Student: The target is nucleoid-associated protein H7X95_02860 from Myxococcia: MEDPGDSRSLRDLVQTAQRIQSEVARIKDELSSKTAEGESGGGLVRCVVSGTGEVLEVCIDPTFPTFGPLENTANRKMLEDLIVGAVNVALARAQELAKQEISQVTGGLPMPPGMFGA

The starting nanobody, numbered sequentially along its chain, is: QVQLVESGGGLVQPGGSLRLSCAASGFGFRMLLAGWYRQAPGKQRELVARFNSDGNTGYADSVKGRFTISGDNAKNTVYLQMNSLKPEDTAVYYCNAFMRNLGIPGDYADYWGQGTQVTVSS

Modelled complex:
């Protein structure tokens, strides 16, 4: 902010940030129609999430009861752990998908926090 | 990082036995569930046996009474004892292990070995 050119440079920065924000919003909207999957226990549990991280489906393989009934606490805990694992794998993949899409628009730069706070 | 290494495959006559081993290398993880899967040419991969850290086991109907899965927690190793082998048991056998990262809550990973060939033929 040291010469008359600073107000023009600030306007250019704001306009660039607005264009990037618009492109990121568009990509975010497109990501909601994409999916990522995670699985655990060799496919005993599968999870599908959207590209924006919404959990869409959790599927439990019908062969899981081969370990015995869910009334057994150890069997129930195993299923709970498998669900957590599959969900977390799916969410990690959705985050990678989103990073790849946003990176293409930003030219490889990460999305800065508060990038429009000027 | 965890690596799974299978061993013990080979050629055996019908009625024979083999013992497969799956050793997990690495530290900072707890094995929660391990299993053996197999895939014959032209077929989908199928479950053979599963074993959890509480000692619960599960078997495909086609192998019940002939195959036994077991584990050695001290060696981070899972075994599949295969007795009374039949030509139908010919396949690539894969180890799978589901593990929890002990240092990061909620961090789980599912690992597969590269496979070991079992051929039952006269």
């Amino acid at each position: 902010m040291e010469d008359p050119g600073d107000s023009r440079s600030l306007r250019d920065l704001v306009q660039t940030a607005q264009r990037i924000q618009s492109e990121v919003a568009r990509i975010k909207d497109e990501l909601s129609s994409k999916t990522a999957e995670g699985e655990s226990g060799g496919g005993l549990v599968r999870c599908v999430v959207s590209g924006t991280g919404e959990v869409l489906e959790v599927c439990i393989d019908p062969t899981f009861p081969t370990f015995g009934p869910l009334e057994n606490t150890a069997n129930r805990k195993m299923l709970e752990d498998l669900i957590v694992g599959a969900v977390n794998v799916a969410l990690a993949r959705a985050q990678e998908l989103a990073k790849q899409e946003i990176s293409q628009v930003t030219g490889g730069l990460p999305m800065p926090p508060g990038m429009f706070g000027a | 990082q965890v690596q799974l290494v299978e061993s013990g495959g080979g050629l055996v006559q019908p009625g024979g036995s083999l013992r497969l081993s799956c050793a997990a290398s690495g530290f900072g993880f707890r094995m929660l569930l391990a299993g053996w899967y197999r895939q014959a040419p032209g077929k989908q991969r199928e479950l053979v046996a599963r074993f959890n850290s509480d000692g619960n086991t599960g078997y495909a109907d086609s192998v019940k009474g002939r195959f036994t899965i077991s584990g050695d927690n001290a060696k981070n190793t899972v075994y599949l004892q295969m007795n009374s082998l039949k030509p139908e048991d010919t396949a690539v056998y894969y180890c799978n292990a589901f593990m929890r990262n002990l240092g990061i809550p909620g961090d789980y990973a599912d690992y597969w070995g590269q496979g070991t060939q079992v051929t039952v033929s006269s």

Tutor: All structures here, and all verdicts on binding, are computed rather than measured.

Student: Good or bad for predicted binding: Y108→N/D110→Q?

Tutor: Very bad, with no reliable pose. In the binder's CDR3, Y108 hydrogen-bonds to target D81 and rests against helical V84 and G85, while D110 bonds to the backbone of target loop residues G41 and G42. Asparagine lacks the ring and glutamine the charge, so both attachments may suffer.

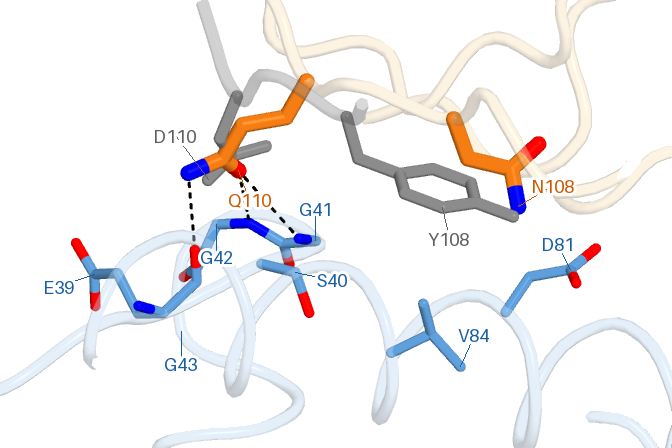
Y108→N/D110→Q near target G41, G42, D81 and V84, with old side chains gray, new ones orange and target residues blue. Only one of the repeated predictions is pictured each time, with dashes for its possible hydrogen bonds; the text goes by what most predictions agree on, which may be fewer bonds.

Student: Is L33→E/F98→H deleterious to binding?

Tutor: It is predicted to be, and the pose becomes uncertain. L33 in CDR1 sits against target F67, M78 and L82; F98 in CDR3 meets target S40, D81, L82 and G85. More polar side chains probably suit this largely oily patch poorly.

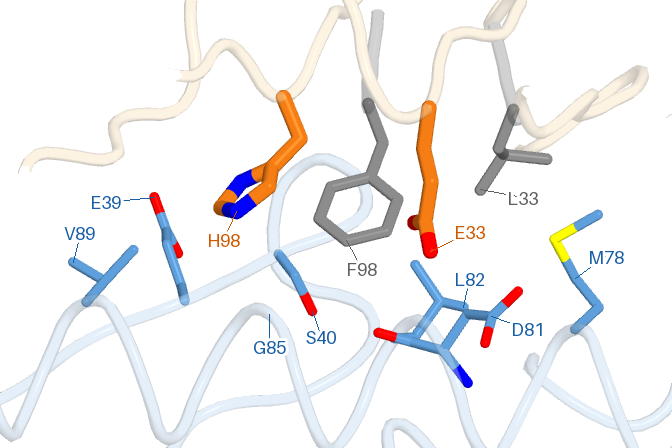
L33→E/F98→H beside target S40, M78, D81 and L82.

Student: Does F51→I/F98→V hurt binding?

Tutor: Yes, predicted binding falls sharply, without a dependable pose. F51 in CDR2 only brushes target F67, whereas F98 bridges the target's strand and helix. Valine is hydrophobic but may be too short for that gap.

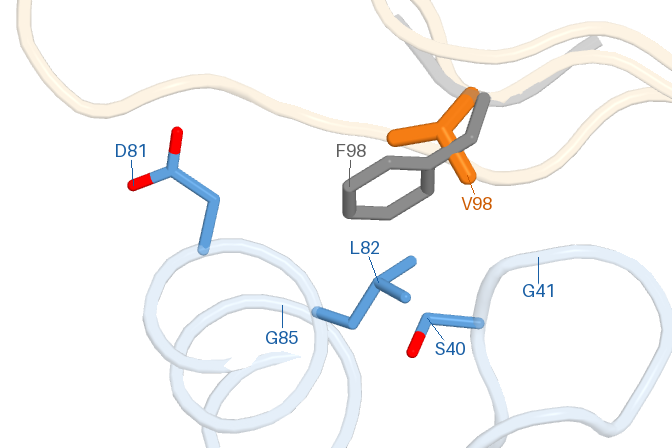
F98→V, overlaid on the earlier pose, with target S40, D81 and L82.

Student: Does G106→D/Y108→T raise, lower or preserve binding?

Tutor: It lowers predicted binding. In CDR3, G106's backbone hydrogen bond to target N88 gives way to a faint aspartate contact with target K77. T108 merely grazes target D81, apparently lacking tyrosine's reach along the helix.

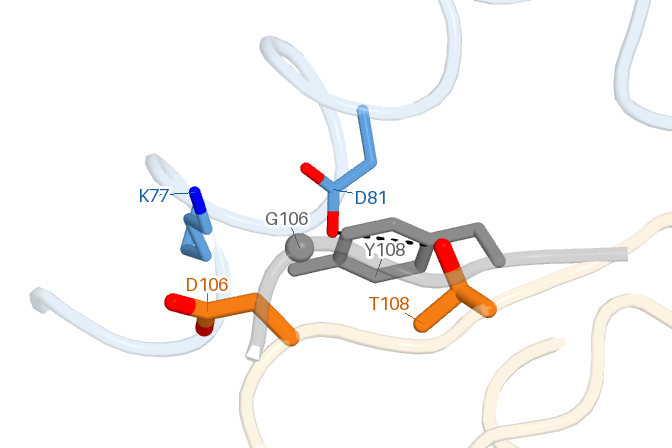
G106→D/Y108→T near target K77 and D81, with the old binder overlaid on the new pose.

Student: Will G58→R/F98→Y let the binder engage more strongly?

Tutor: No, far less strongly in the prediction, and no trustworthy pose emerges. G58 in CDR2 lies just beside target T66 and F67, where arginine may not fit. Tyrosine's hydroxyl could also crowd the space F98 fills.

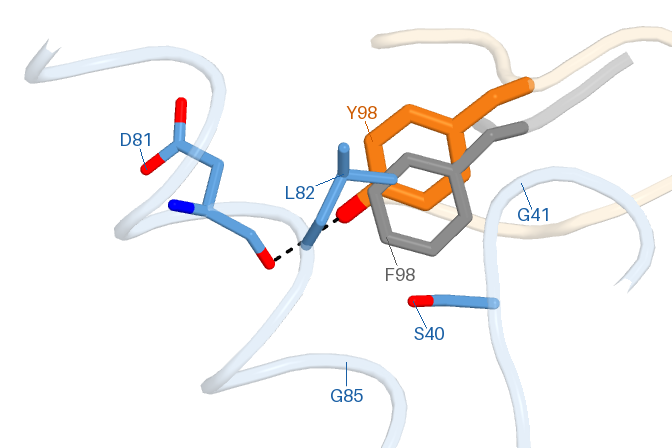
F98→Y among target S40, G41, D81, L82 and G85.

Student: Is R100→V/G106→H good or bad?

Tutor: Good for predicted binding, so it becomes the running best. Neither arginine nor valine at CDR3 position 100 touches the target consistently. H106 trades glycine's hydrogen bond to target N88 for light contact with V84 and N88, and binder L32 leaves target D81. These contacts don't explain the gain.

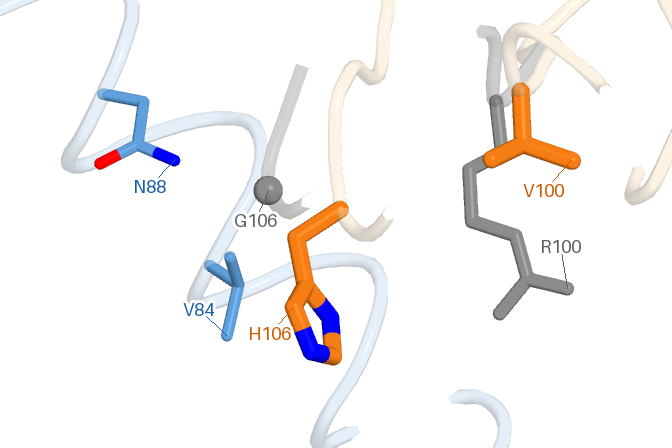
R100→V/G106→H with target V84 and N88.

Student: On that new background, is L33→A/Y108→M deleterious?

Tutor: Severely so, by prediction, leaving no credible pose. Alanine cannot match leucine's coverage of target F67, M78 and L82, and methionine has no hydroxyl to offer target D81. Either loss could be responsible.

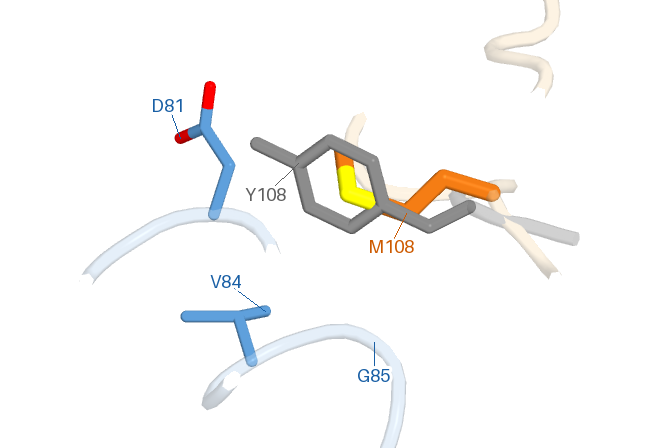
Y108→M, overlaid on the earlier pose, with target D81, V84 and G85.

Student: Does F98→T/D110→H hurt?

Tutor: Yes, predicted binding is much weaker and the pose unresolved. Threonine removes the ring lying against target S40, D81 and L82. Histidine is probably a poor stand-in for the compact carboxylate that bonds to the target's G41 and G42 backbone.

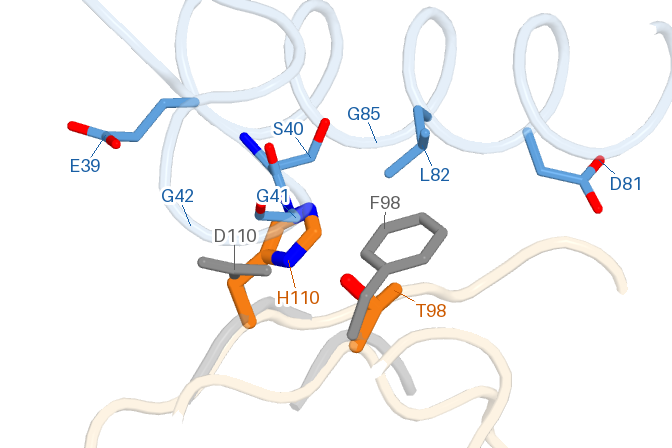
F98→T/D110→H, overlaid on the earlier pose, near target G41, G42, D81 and L82.

Student: Which way does G58→T/F98→R move binding?

Tutor: Far down in the prediction, with no settled pose. Arginine might seem a partner for target D81, but it brings charge to where F98 meets hydrophobic target L82. Threonine also adds bulk near target T66 and F67, so the cause is ambiguous.

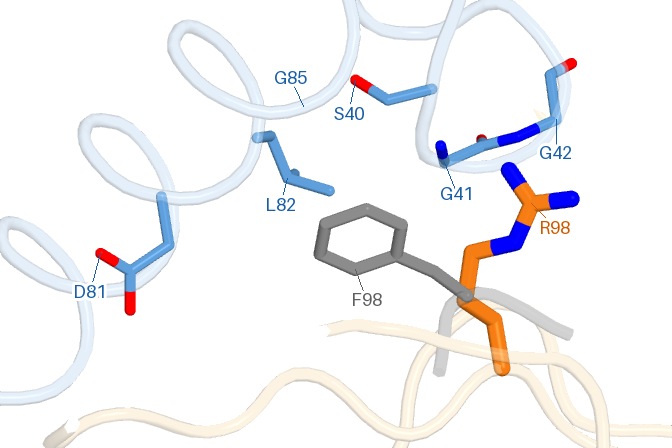
F98→R beside target S40, D81 and L82.

Student: Will N52→T/D54→A strengthen engagement?

Tutor: Yes, stronger binding is predicted, and this is now the running best. In CDR2, N52 rests on target F67 and M78, while T52 keeps just M78. Position 54 skims target A74 before and after. Reduced polarity beside these nonpolar residues may help, though neither substitution can take the credit alone.

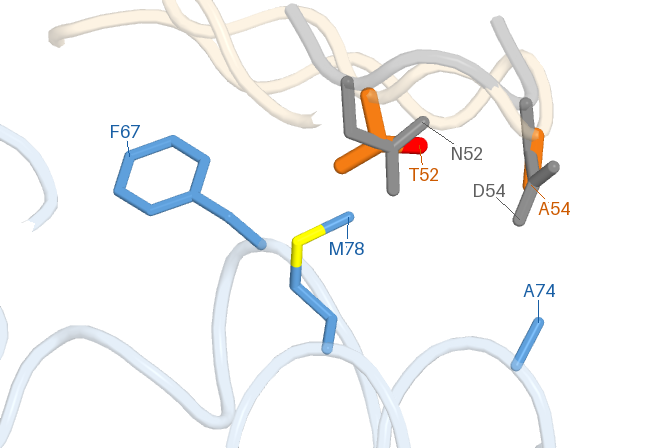
N52→T/D54→A near target F67, A74 and M78.

Student: Building on that, is N96→A/D110→S good or bad?

Tutor: Very bad for predicted binding, and the pose is in doubt. Binder N96 in CDR3 hydrogen-bonds to target G42's backbone, and D110 to both G41 and G42. Glycines offer no side chain to grip, so these bonds probably matter. Alanine cannot supply them, and serine may fall short.

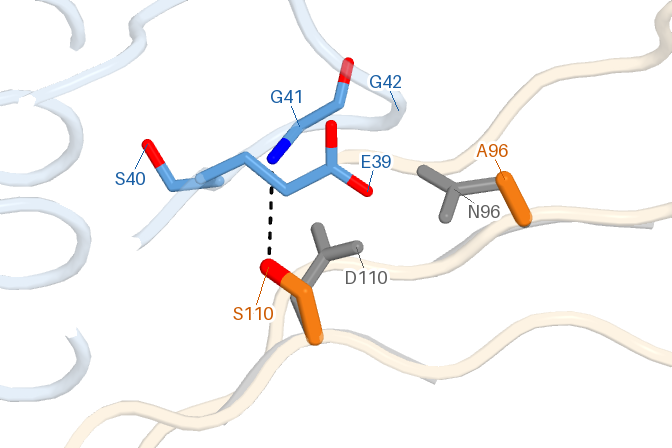
N96→A/D110→S beside target S40, G41 and G42.

Student: Is T52→G/T57→V deleterious?

Tutor: Yes, the prediction worsens. Without a side chain, binder position 52 only grazes target F67 and M78, and neighbouring CDR2 position 57 stays peripheral. Binder F98 gains target G85 and H106 bonds to N88 through its backbone, but Y108 loses its bond and packing with target D81, which may outweigh those gains.

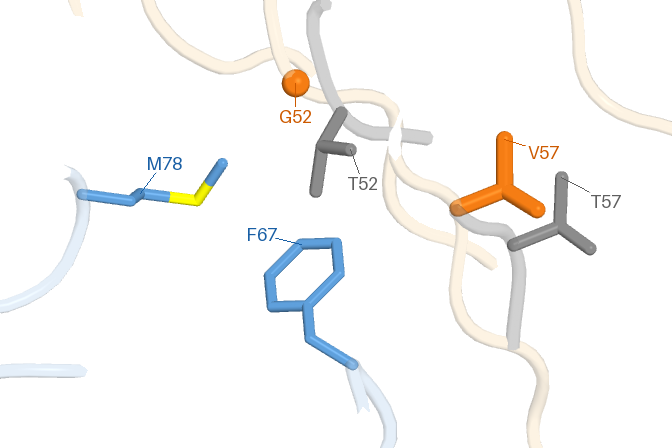
T52→G/T57→V with target F67 and M78.

Student: Does L32→P/F98→W hurt binding?

Tutor: It does, according to the prediction. Proline in CDR1 gives up most of leucine's contact with target M78. Tryptophan keeps target D81 and L82 but exchanges S40 for G41, while binder L33 and Y37 gain packing on target G41 and G42. The larger ring seems to be accommodated, so the proline could be the problem.

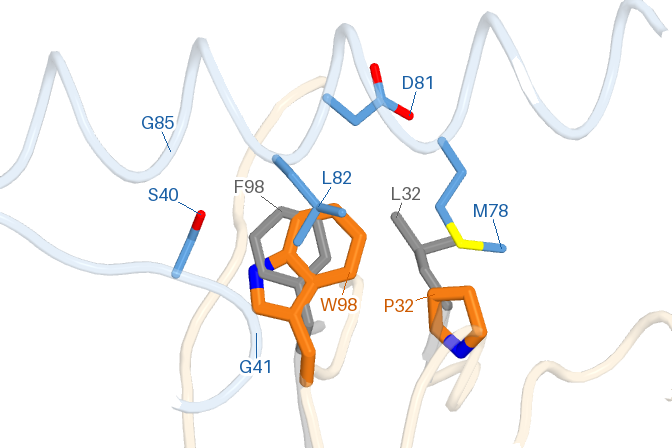
L32→P/F98→W near target G41, M78, D81 and L82.

Student: Does G58→R/F98→M raise, lower or preserve binding?

Tutor: It greatly lowers predicted binding, with no convincing pose. Flexible methionine may fill the space by target L82 less well than a flat ring. However, R58 near target F67 also accompanied F98→Y and could account for both results.

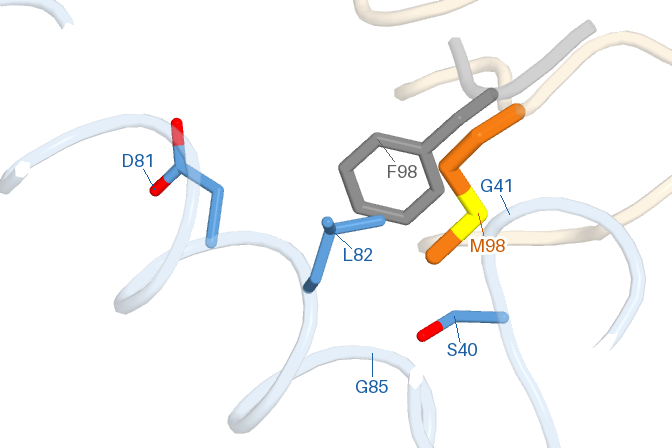
F98→M among target S40, D81, L82 and G85.

Student: Will R50→Y/Y108→W give stronger engagement?

Tutor: No, much weaker engagement is expected, and the pose is unreliable. R50 in CDR2 lies along target L44 and F67 and hydrogen-bonds to T63, a combination rigid tyrosine may not reproduce. W108 stays aromatic but lacks the hydroxyl for target D81.

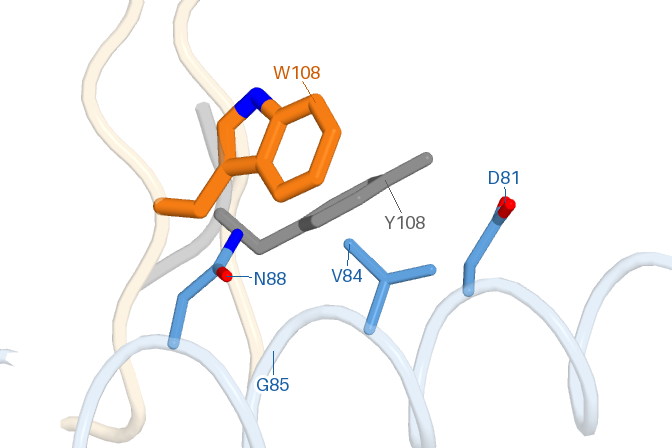
Y108→W, overlaid on the earlier pose, with target D81, V84, G85 and N88.

Student: Good or bad: F98→H/D110→E?

Tutor: Very bad, as predicted, with no firm pose. Histidine again puts a polar ring by target L82. Glutamate preserves the charge, but its extra length may misalign the bonds to target G41 and G42.

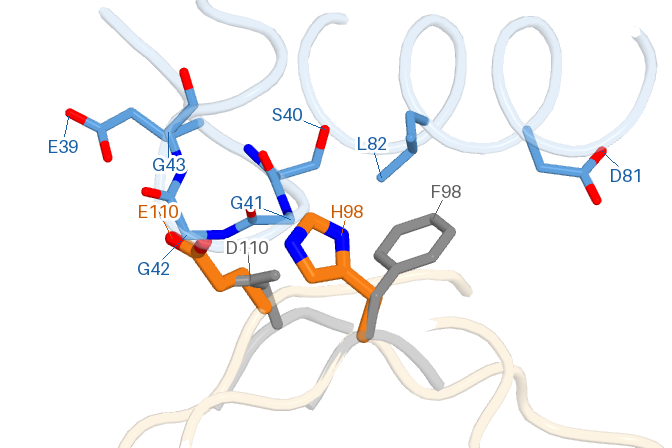
F98→H/D110→E, overlaid on the earlier pose, near target G41, G42, D81 and L82.

Student: Is L32→I/G58→A deleterious?

Tutor: No, it is predicted to be about neutral, and the running best stays. Isoleucine meets target M78 as leucine does, and alanine lightly touches target T66 and F67. Binder Y37 gains packing on target G42, while binder N56 loses its bond to N75. These modest changes appear to be tolerated.

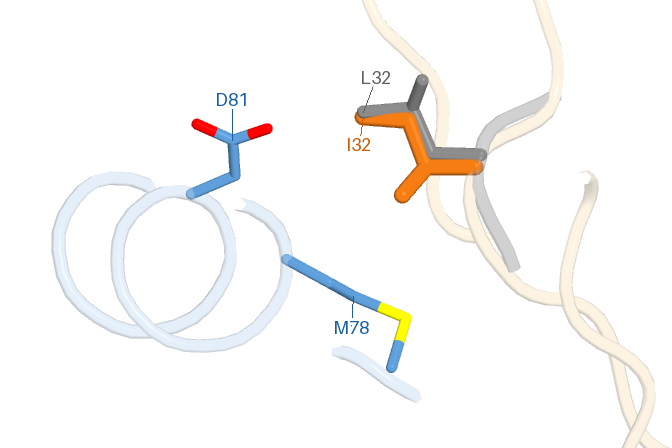
L32→I beside target M78 and D81.

Student: Does T52→A/Y59→T hurt binding?

Tutor: No, it helps predicted binding and is carried forward. A52 contacts target F67 as well as M78, perhaps because a small nonpolar side chain nestles between them. In the same CDR2, Y59 only brushes F67 and T59 makes no lasting contact. The two contributions cannot be separated.

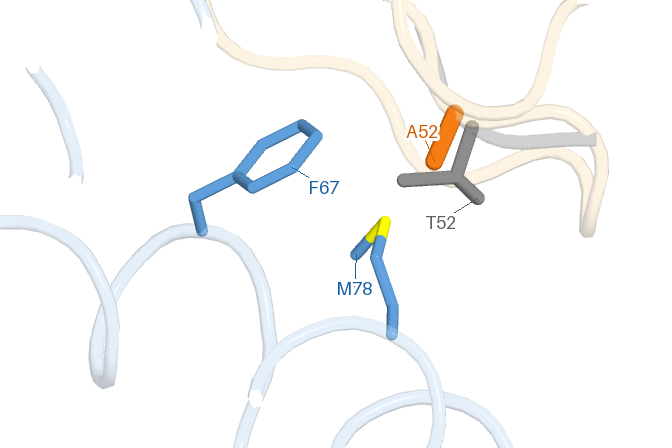
T52→A with target F67 and M78.

Student: Which design is best overall?

Tutor: That one, carrying N52→A/D54→A/Y59→T/R100→V/G106→H relative to the start. It is predicted to bind far better, with a confidently modelled interface: QVQLVESGGGLVQPGGSLRLSCAASGFGFRMLLAGWYRQAPGKQRELVARFASAGNTGTADSVKGRFTISGDNAKNTVYLQMNSLKPEDTAVYYCNAFMVNLGIPHDYADYWGQGTQVTVSS

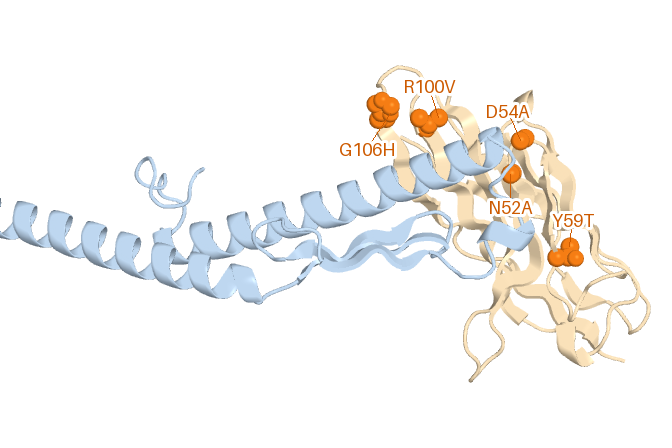
The final complex, with the target pale blue, the binder pale orange and side chains differing from the start as orange spheres.

Student: What does this target want from a binder?

Tutor: The predictions favor hydrophobic cover for target F67, M78 and L82, supplied by binder L33 and a small A52. Binder R50 lies along target L44 and F67, and N56 hydrogen-bonds to F67's backbone and to N75. They also favor phenylalanine at binder position 98, spanning target S40, D81 and L82, and tyrosine at 108, bonding to target D81 while covering V84 and G85.

The target's G41 and G42 call for well-placed backbone hydrogen-bond partners, here binder Y37, N96 and D110, with framework W112 packed against G42.

Avoid charge in the hydrophobic patch, shrinking L33 or removing the side chain at 52, and be wary of proline at 32 or arginine at 58. Every variant replacing F98, Y108 or D110 is predicted to bind worse, although paired substitutions leave each residue's share uncertain. The predicted gains come from changes around the edges that leave those central residues in place.